User: The target is a YdhG-like domain-containing protein from Bacteroidota, and the chain shown may be just one domain of it. What are the two starting sequences?

Model: Both are numbered sequentially along the chain.
Target: MKKPADTNIYIASFPDDIRIMLEELRHTIIQAAPHATEIISYGMPAYKQHGVLVYFAAQSKHIGFYPGAKAIEVFANELTPYDTSKGTIRFCIDAPLPLELVTRITQFRVKDDQALFELKKAKKSKK
Starting binder, the first reference: PSKKEMFYRILKKAYDESGDFVRNVLKYFGVKYNENIPLSDVAESLNDEKMKDVAKPFLDFTNDPKYKKEIKKFLKRVQ
All structures and binding effects discussed here are computed; none has been measured.

User: Take Ser18Asp first. The residue sits in the loop between the binder's first two helices. What does the serine do, and how does the candidate fare?

Model: Ser18 hydrogen-bonds to the target's Thr88. With aspartate there, predicted affinity is lower, so the reference stays as it is. Yet the modelled contacts look richer: the Asp18 side chain hydrogen-bonds to the backbone of the target's Gly87 and Thr88 and rests against Gly87. Contacts alone don't explain the drop. One possibility is that another negative charge, close to the binder's own Glu17 and Asp20, carries a cost.

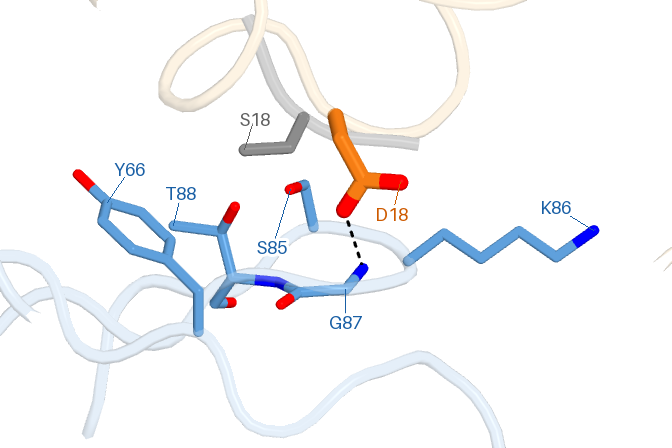
Ser18Asp beside the target's Gly87 and Thr88, with the old side chain in gray, the new one in orange and target residues in blue. Throughout, dashed lines are the polar contacts of just the one model drawn; the discussion ignores those that don't recur across predictions.

User: Next, a triple candidate: Glu17Arg/Asp20Tyr/Phe61Gly. What are those three residues doing in the reference?

Model: Glu17, at the end of helix 1, uses its backbone to hydrogen-bond with the target's Ser85 and Gly87, while its side chain lies along Lys86. Asp20, on helix 2, forms a salt bridge with Arg90 and hydrogen bonds to His62 and Tyr66. Phe61, on helix 4, covers Tyr55, Tyr66 and Gly87. The triple candidate is far inferior by the score, and the reference is kept. The model doesn't place it reliably against the target, so there are no new contacts to interpret. Losing an acid near Arg90 and a large aromatic ring could both hurt, but the three effects can't be separated.

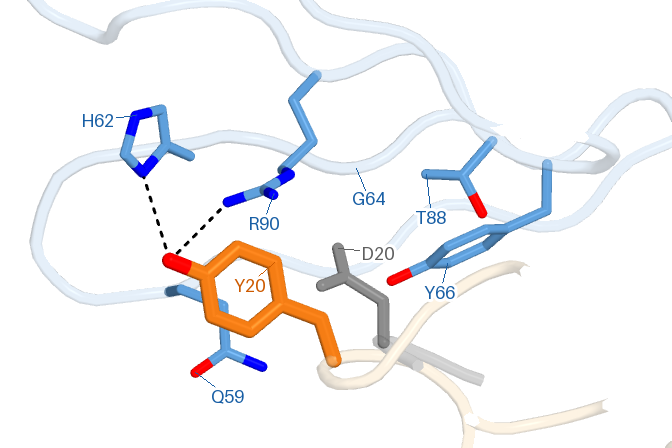
Asp20Tyr, from the triple candidate, near the target's His62, Tyr66 and Arg90.

User: What about Phe21Glu/Lys56Ser/Asn63His?

Model: Phe21, on helix 2, nestles against the target's Met44 and Tyr55. Lys56, on helix 4, only grazes Tyr42, and Asn63, in the loop after that helix, has marginal contact with Gly68, Arg109 and Leu116. Predicted binding is greatly reduced, and the reference doesn't change. Glu21 now lies against Tyr66 instead, and the binder's Phe61 shifts from Tyr66 and Gly87 toward Tyr42 and Met44. Ser56 and His63 still make only slight contact. A charged side chain replacing an aromatic one in a greasy spot is a plausible cause, though the other two substitutions came with it.

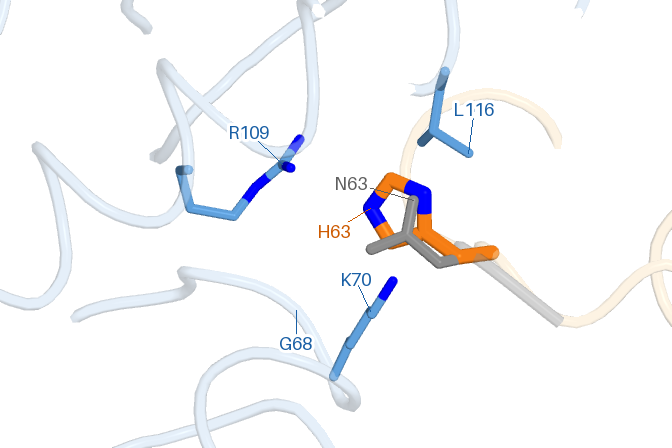
Asn63His, from the triple candidate, near the target's Gly68, Arg109 and Leu116.

User: Now a single substitution on helix 2: Asn24Phe. That swaps a polar side chain for a large aromatic one.

Model: Asn24 touches the target's Met44 and hydrogen-bonds to Gln59. The candidate comes out about level with the reference, which therefore stays. Phe24 gives up the hydrogen bond but spreads over Met44, Ala57, Gln59 and Tyr66. Perhaps the added nonpolar contact roughly pays for the lost polar one.

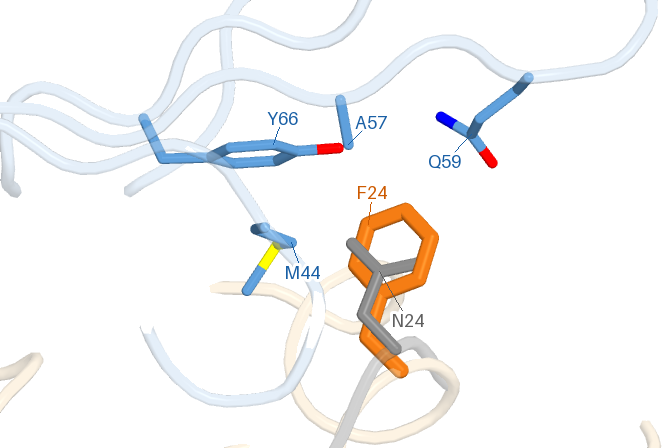
Asn24Phe against the target's Met44, Ala57, Gln59 and Tyr66.

User: Further along the same helix, Tyr28Asp puts an acid near the target's Lys3. Does the charge help?

Model: Tyr28 rests on the target's Lys3, Tyr42 and Gly43. Predicted affinity is lower with aspartate, and the reference is retained. The expected salt bridge to Lys3 does appear in the model, and contact with Tyr42 survives. Gly43 is lost, however, and the neighboring Phe29 no longer reaches Tyr42. The likely reason is that one salt bridge doesn't make up for losing a broad aromatic surface.

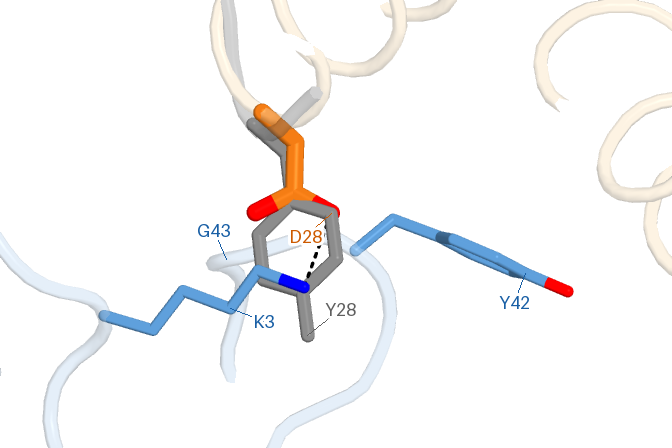
Tyr28Asp near the target's Lys3, Tyr42 and Gly43.

User: Return to position 63, this time on its own: Asn63Asp. The two side chains are nearly the same size.

Model: In the reference, Asn63 has only that marginal contact with the target's Gly68, Arg109 and Leu116. Predicted binding is improved, so Asn63Asp is carried forward into a new reference. The Asp63 side chain hydrogen-bonds to the backbone of the target's Ala69 and Lys70 and sits against Ala69. A loop residue that did little now has a definite polar role, which probably accounts for the gain.

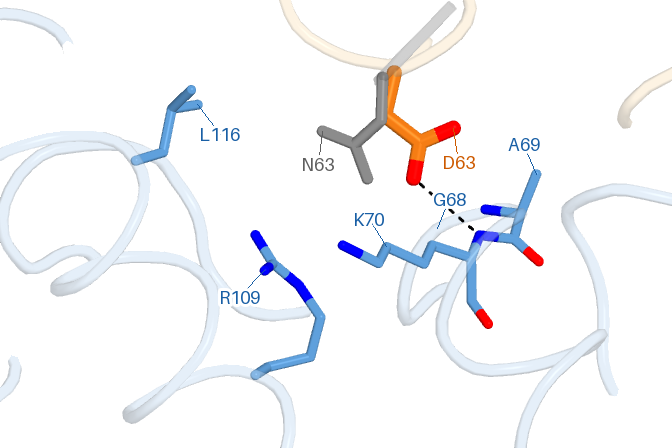
Asn63Asp at the target's Gly68, Ala69 and Lys70.

User: With Asp63 in place, try Ser18Asp again. Does the new background change the answer?

Model: Ser18 still hydrogen-bonds to the target's Thr88. The candidate is far inferior by the score, a larger drop than before, and Ser18 stays. Once more Asp18 gains hydrogen bonds to the backbone of Gly87 and Thr88. Nearby, Asn24 picks up a hydrogen bond to Tyr66, while Asp20 trades contact with Gln59 for Thr88. The local contacts again fail to explain the loss; crowding of negative charge within the binder remains only a possibility.

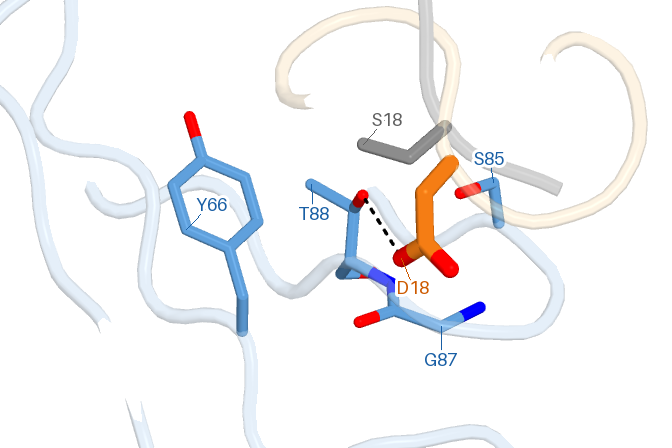
Ser18Asp in the Asp63 background, near the target's Ser85, Gly87 and Thr88.

User: Consider Glu17Pro, at the end of helix 1. What is at stake there?

Model: Mostly backbone: Glu17 makes backbone hydrogen bonds to the target's Ser85 and Gly87, with its side chain along Lys86. Predicted affinity is much lower, and the reference holds. The model gives no dependable placement for this candidate, so its contacts can't be read. Proline lacks a backbone N–H and restricts the chain's shape, which makes it a poor fit for a position that works through its backbone.

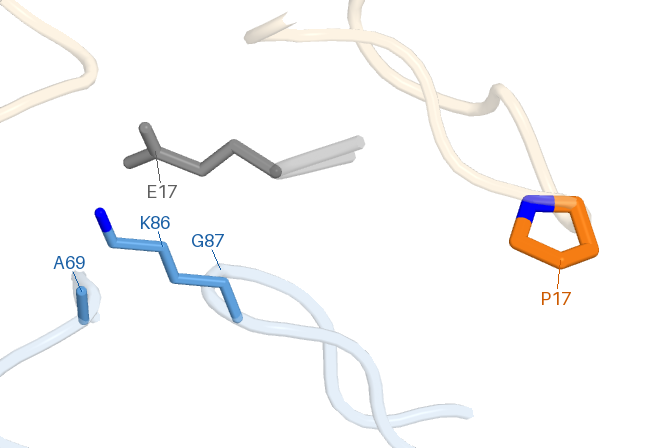
Glu17Pro laid onto the earlier design's pose, near the target's Ala69, Lys86 and Gly87.

User: Asp63Glu keeps the charge and lengthens the side chain. How does that compare?

Model: Asp63 hydrogen-bonds to the backbone of the target's Ala69 and Lys70 and touches Ala69. Predicted binding is essentially unchanged, and aspartate remains in the reference. Glu63 keeps both hydrogen bonds but leans on Gly68 rather than Ala69. It also comes near the target's Asp112, a like charge, and the binder's Phe29 loses Tyr42. The preserved hydrogen bonds may explain why the longer acid is tolerated.

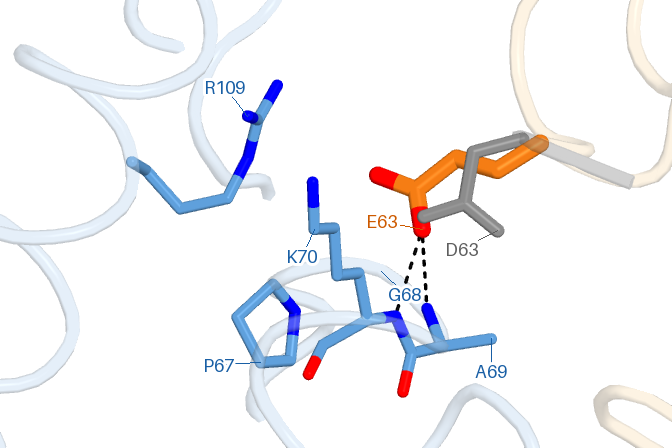
Asp63Glu near the target's Gly68, Ala69 and Lys70.

User: And Asp63Thr, which is still polar but has no charge?

Model: The starting point is the same: Asp63's side chain is bonded to the backbone of Ala69 and Lys70. This candidate is inferior by the score, so aspartate stays. Thr63 makes neither hydrogen bond and has only faint contact with the target's Arg109. Elsewhere, Asp20 swaps contact with Gln59 for Thr88. Losing the acid's hydrogen bonds is the simplest explanation.

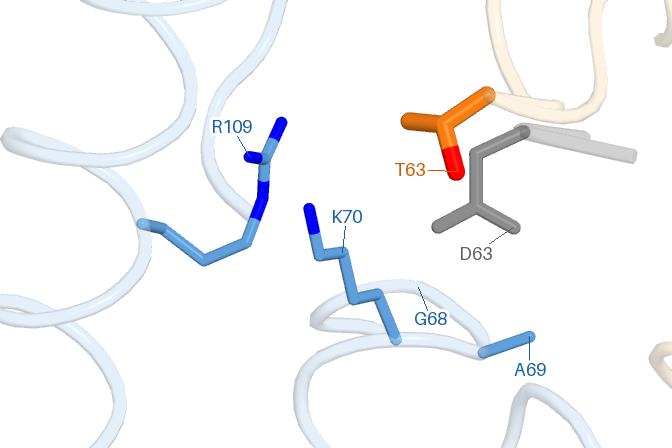
Asp63Thr near the target's Gly68, Ala69, Lys70 and Arg109.

User: Another triple: Pro1Met/Arg23Lys/Pro65Glu. Do any of these residues meet the target?

Model: Hardly. Pro1, in the leading loop, and Pro65, on helix 5, have no lasting contact with it. Arg23, on helix 2, sits near the target's Arg90, positive beside positive. Predicted affinity is higher, and all three substitutions join the reference. Lys23 is still a like charge near Arg90, while Met1 and Glu65 remain clear of the target. The one new contact is Asp20 against Thr88. That doesn't explain the improvement, and no single substitution can claim it.

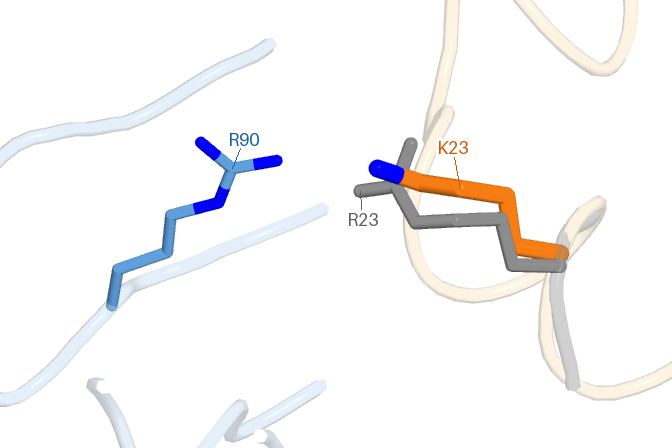
Arg23Lys, from the triple candidate, near the target's Arg90.

User: Phe21Tyr adds just one hydroxyl group. Is that small enough to pass?

Model: Phe21 sits against the target's Met44 and Tyr55. Predicted binding is reduced, so phenylalanine is kept. Tyr21 still touches both residues, but Asp20 loses Thr88 and Tyr28 loses Gly43. A likely reason is that the extra polar group is unwelcome in a mostly nonpolar contact and slightly disturbs its neighbors.

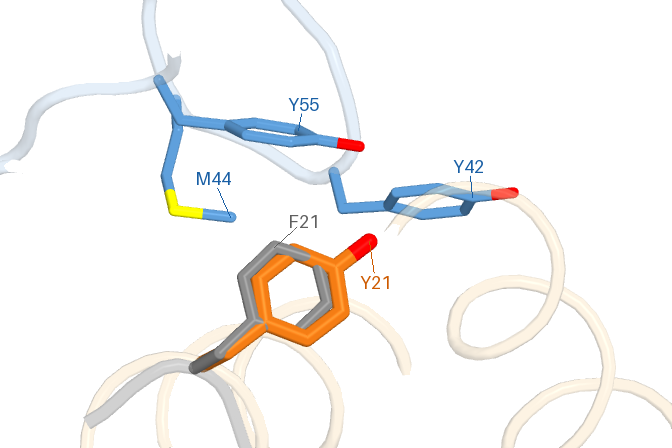
Phe21Tyr against the target's Met44 and Tyr55.

User: The same swap appears at position 61, alongside two others: Ala14Ser/Leu26Phe/Phe61Tyr.

Model: Phe61 covers the target's Tyr55, Tyr66 and Gly87. Ala14, on helix 1, and Leu26, on helix 2, have no steady contact with the target. The combination is inferior by the score and isn't adopted. Tyr61 keeps all of phenylalanine's contacts and adds a side-chain hydrogen bond to the backbone of Gly87; Asn24 also gains one to Tyr66. The interface therefore gives no reason for the loss. Ser14 or Phe26 may upset the binder itself, but this candidate can't show which substitution is responsible.

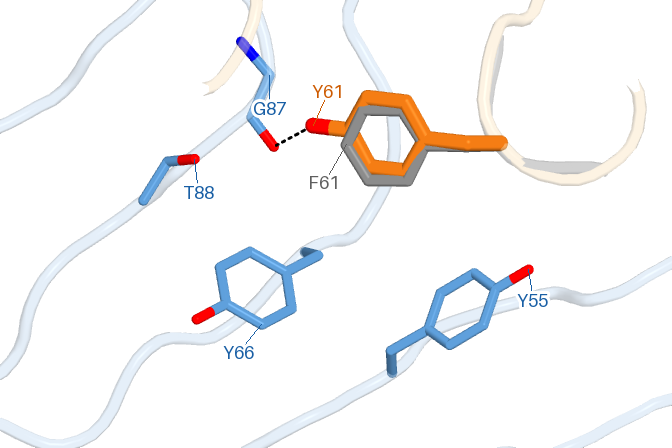
Phe61Tyr, from the triple candidate, near the target's Tyr55, Tyr66 and Gly87.

User: Now three conservative polar changes together: Glu17Gln/Asp20Glu/Asn24Asp.

Model: Glu17 holds Ser85 and Gly87 through its backbone and lies along Lys86. Asp20 bridges to Arg90 and hydrogen-bonds to His62 and Tyr66; Asn24 touches Met44 and bonds to Gln59. Predicted affinity is much lower, and the reference stands. Gln17 keeps its contacts and Asp24 adds a hydrogen bond to Tyr66. Glu20 retains the Arg90 salt bridge but loses its hydrogen bond to Tyr66. Farther away, Asp63 loses its bond to Ala69, and the binder's Asp64 loses a salt bridge with Lys86. The longer acid at position 20 may fit less well, but the trio can't be untangled.

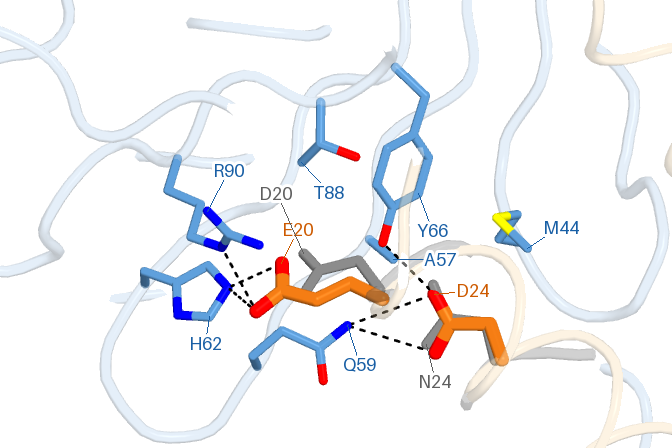
Asp20Glu and Asn24Asp, from the triple candidate, near the target's Gln59, His62, Tyr66 and Arg90.

User: On helix 4, Pro57Ala trims a side chain. What does the proline contact?

Model: It rests on the target's Tyr42. The candidate is superior by the score, and Pro57Ala becomes part of the reference. Ala57 still meets Tyr42, now joined by the binder's Val25 and Asp60, while Asp63 also touches Gly68. Phe61 gives up Gly87. The smaller residue probably lets its neighbors gather more closely around Tyr42.

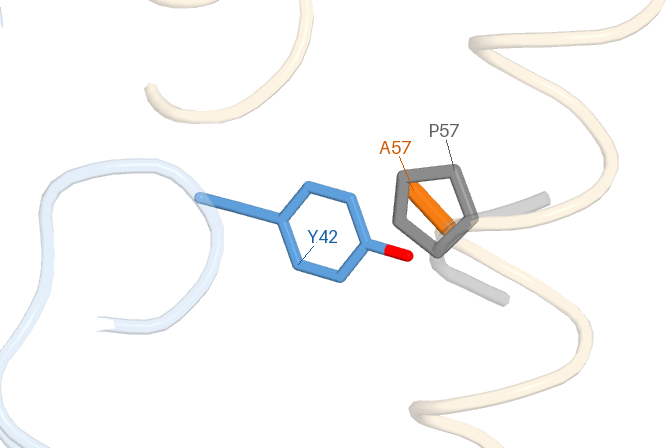
Pro57Ala at the target's Tyr42.

User: Position 17 again, alone: Glu17Leu. The backbone could be left undisturbed here.

Model: It is: Glu17's backbone bonds to the target's Ser85 and Gly87 are all retained by Leu17, as is the contact with Lys86. Even so, predicted binding is reduced, and glutamate stays. Phe61 regains Gly87, but Asp64 loses its salt bridge with Lys86. Replacing an acid beside a lysine with a nonpolar side chain is a reasonable explanation.

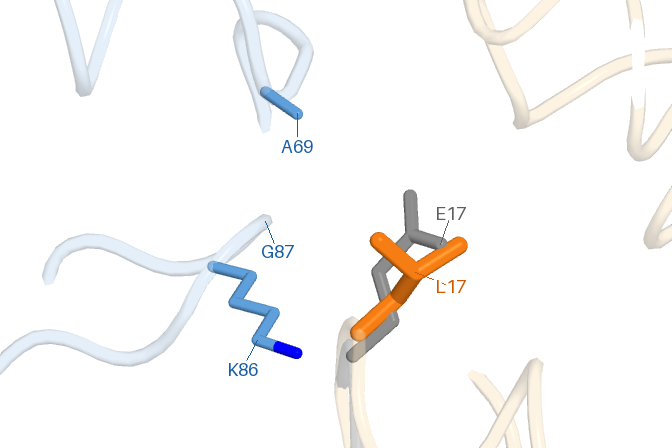
Glu17Leu near the target's Lys86 and Gly87.

User: What if several contact residues become aliphatic at once, as in Glu17Ile/Phe21Leu/Tyr28Val?

Model: Those residues cover three areas of the target: Glu17 the Ser85–Gly87 loop, Phe21 Met44 and Tyr55, and Tyr28 Lys3, Tyr42 and Gly43. The candidate is far inferior by the score, and none of the three is adopted. Ile17 keeps the backbone bonds but leaves Lys86, which the binder's Asp16 now engages with a salt bridge. Leu21 exchanges Tyr55 for Tyr66, and Val28 reaches only Tyr42. Phe29 loses Tyr42 as well. Reduced aromatic surface probably contributes, though each substitution's share is unknown.

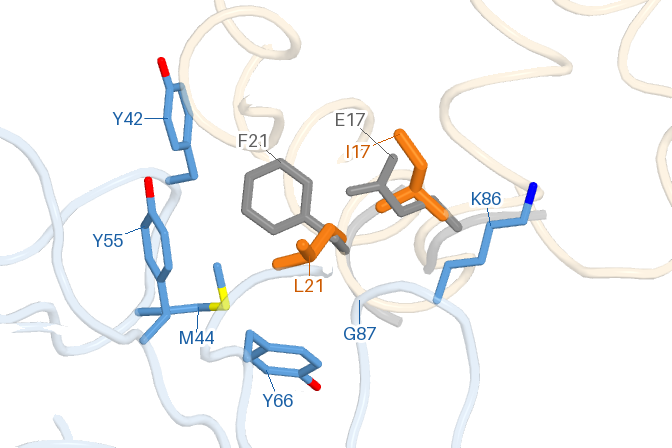
Glu17Ile and Phe21Leu, from the triple candidate, near the target's Met44, Tyr55, Lys86 and Gly87.

User: Position 57 faces a tyrosine. Would a large aromatic partner suit it, as in Ala57Trp?

Model: Ala57 makes a small contact with the target's Tyr42. With tryptophan, predicted affinity is much lower, and alanine stays. The model no longer settles on a trustworthy placement, so no contacts can be compared. Tryptophan's bulk is the likely problem at a point where the two chains already sit close.

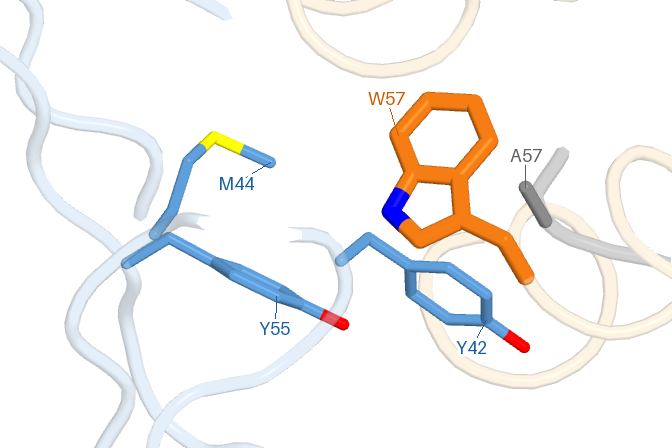
Ala57Trp near the target's Tyr42, Met44 and Tyr55.

User: Then a more modest increase at the same position: Ala57Val.

Model: The alanine's contact is again with Tyr42. This candidate is also far inferior by the score, and the reference is unchanged. Val57 still touches Tyr42, but Val25, Phe29 and Asp60 all lose it, while Phe21 gains Tyr66. Even modest extra bulk seems to push the neighbors away from that tyrosine.

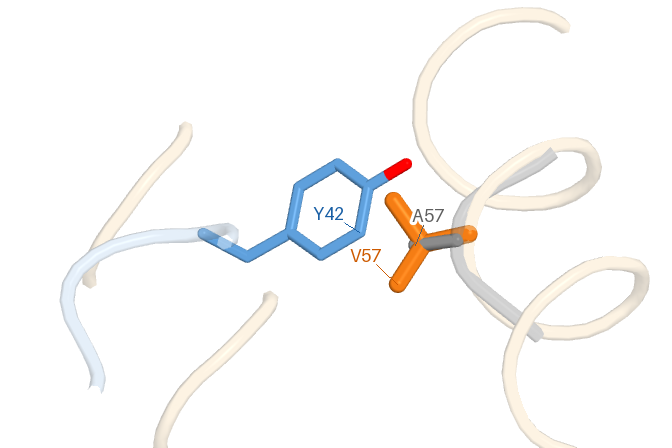
Ala57Val at the target's Tyr42.

User: Which design stands as the overall best, and what does it carry?

Model: It is the reference set by Pro57Ala. Relative to the start it carries Asn63Asp, Pro1Met/Arg23Lys/Pro65Glu and Pro57Ala, and its predicted affinity is far higher.
Final binder: MSKKEMFYRILKKAYDESGDFVKNVLKYFGVKYNENIPLSDVAESLNDEKMKDVAKAFLDFTDDEKYKKEIKKFLKRVQ

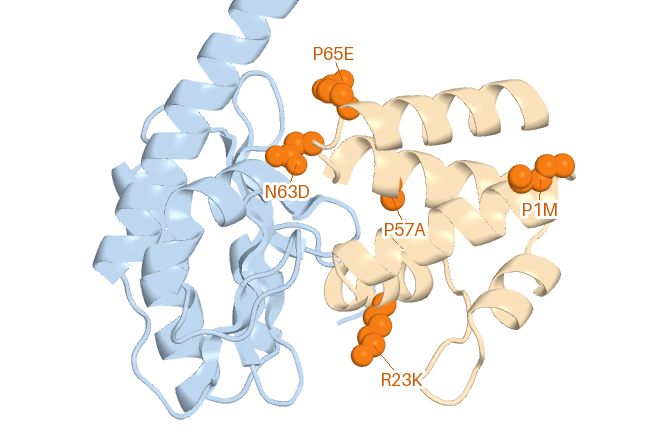
The whole final complex, with the target in pale blue, the binder in pale orange and the side chains that differ from the start as orange spheres.

User: So what does this target want from a binder?

Model: The predictions favor a mostly aromatic center with polar contacts around it. Against the target's Met44 and Tyr55, position 21 favors phenylalanine: tyrosine alone is worse, and glutamate and leucine fail in combinations. Position 28 favors tyrosine over aspartate across Lys3, Tyr42 and Gly43. Phe61 covers Tyr55 and Tyr66, but its replacements were tried only in groups, so its own importance is unsettled.

Near Tyr42, position 57 should stay small. Alanine is favored over proline, and valine and tryptophan are both much worse.

At the Ser85–Thr88 loop, position 17 needs a free backbone and favors glutamate beside Lys86; proline and leucine each lower the prediction. Position 18 favors serine, since aspartate loses twice despite its added hydrogen bonds. Position 63 favors an acid that reaches the backbone of Ala69 and Lys70: aspartate and glutamate are about equal, while asparagine and threonine are worse.

Asp20 pairs sensibly with Arg90, His62 and Tyr66, though its substitutions were never isolated. Position 24 is more forgiving, accepting asparagine or phenylalanine about equally in the starting background. The things to avoid are bulk at 57, proline at 17 and charge in place of the aromatic at 28. It is also unwise to count contacts alone, because several candidates gain hydrogen bonds and are still predicted to bind less well.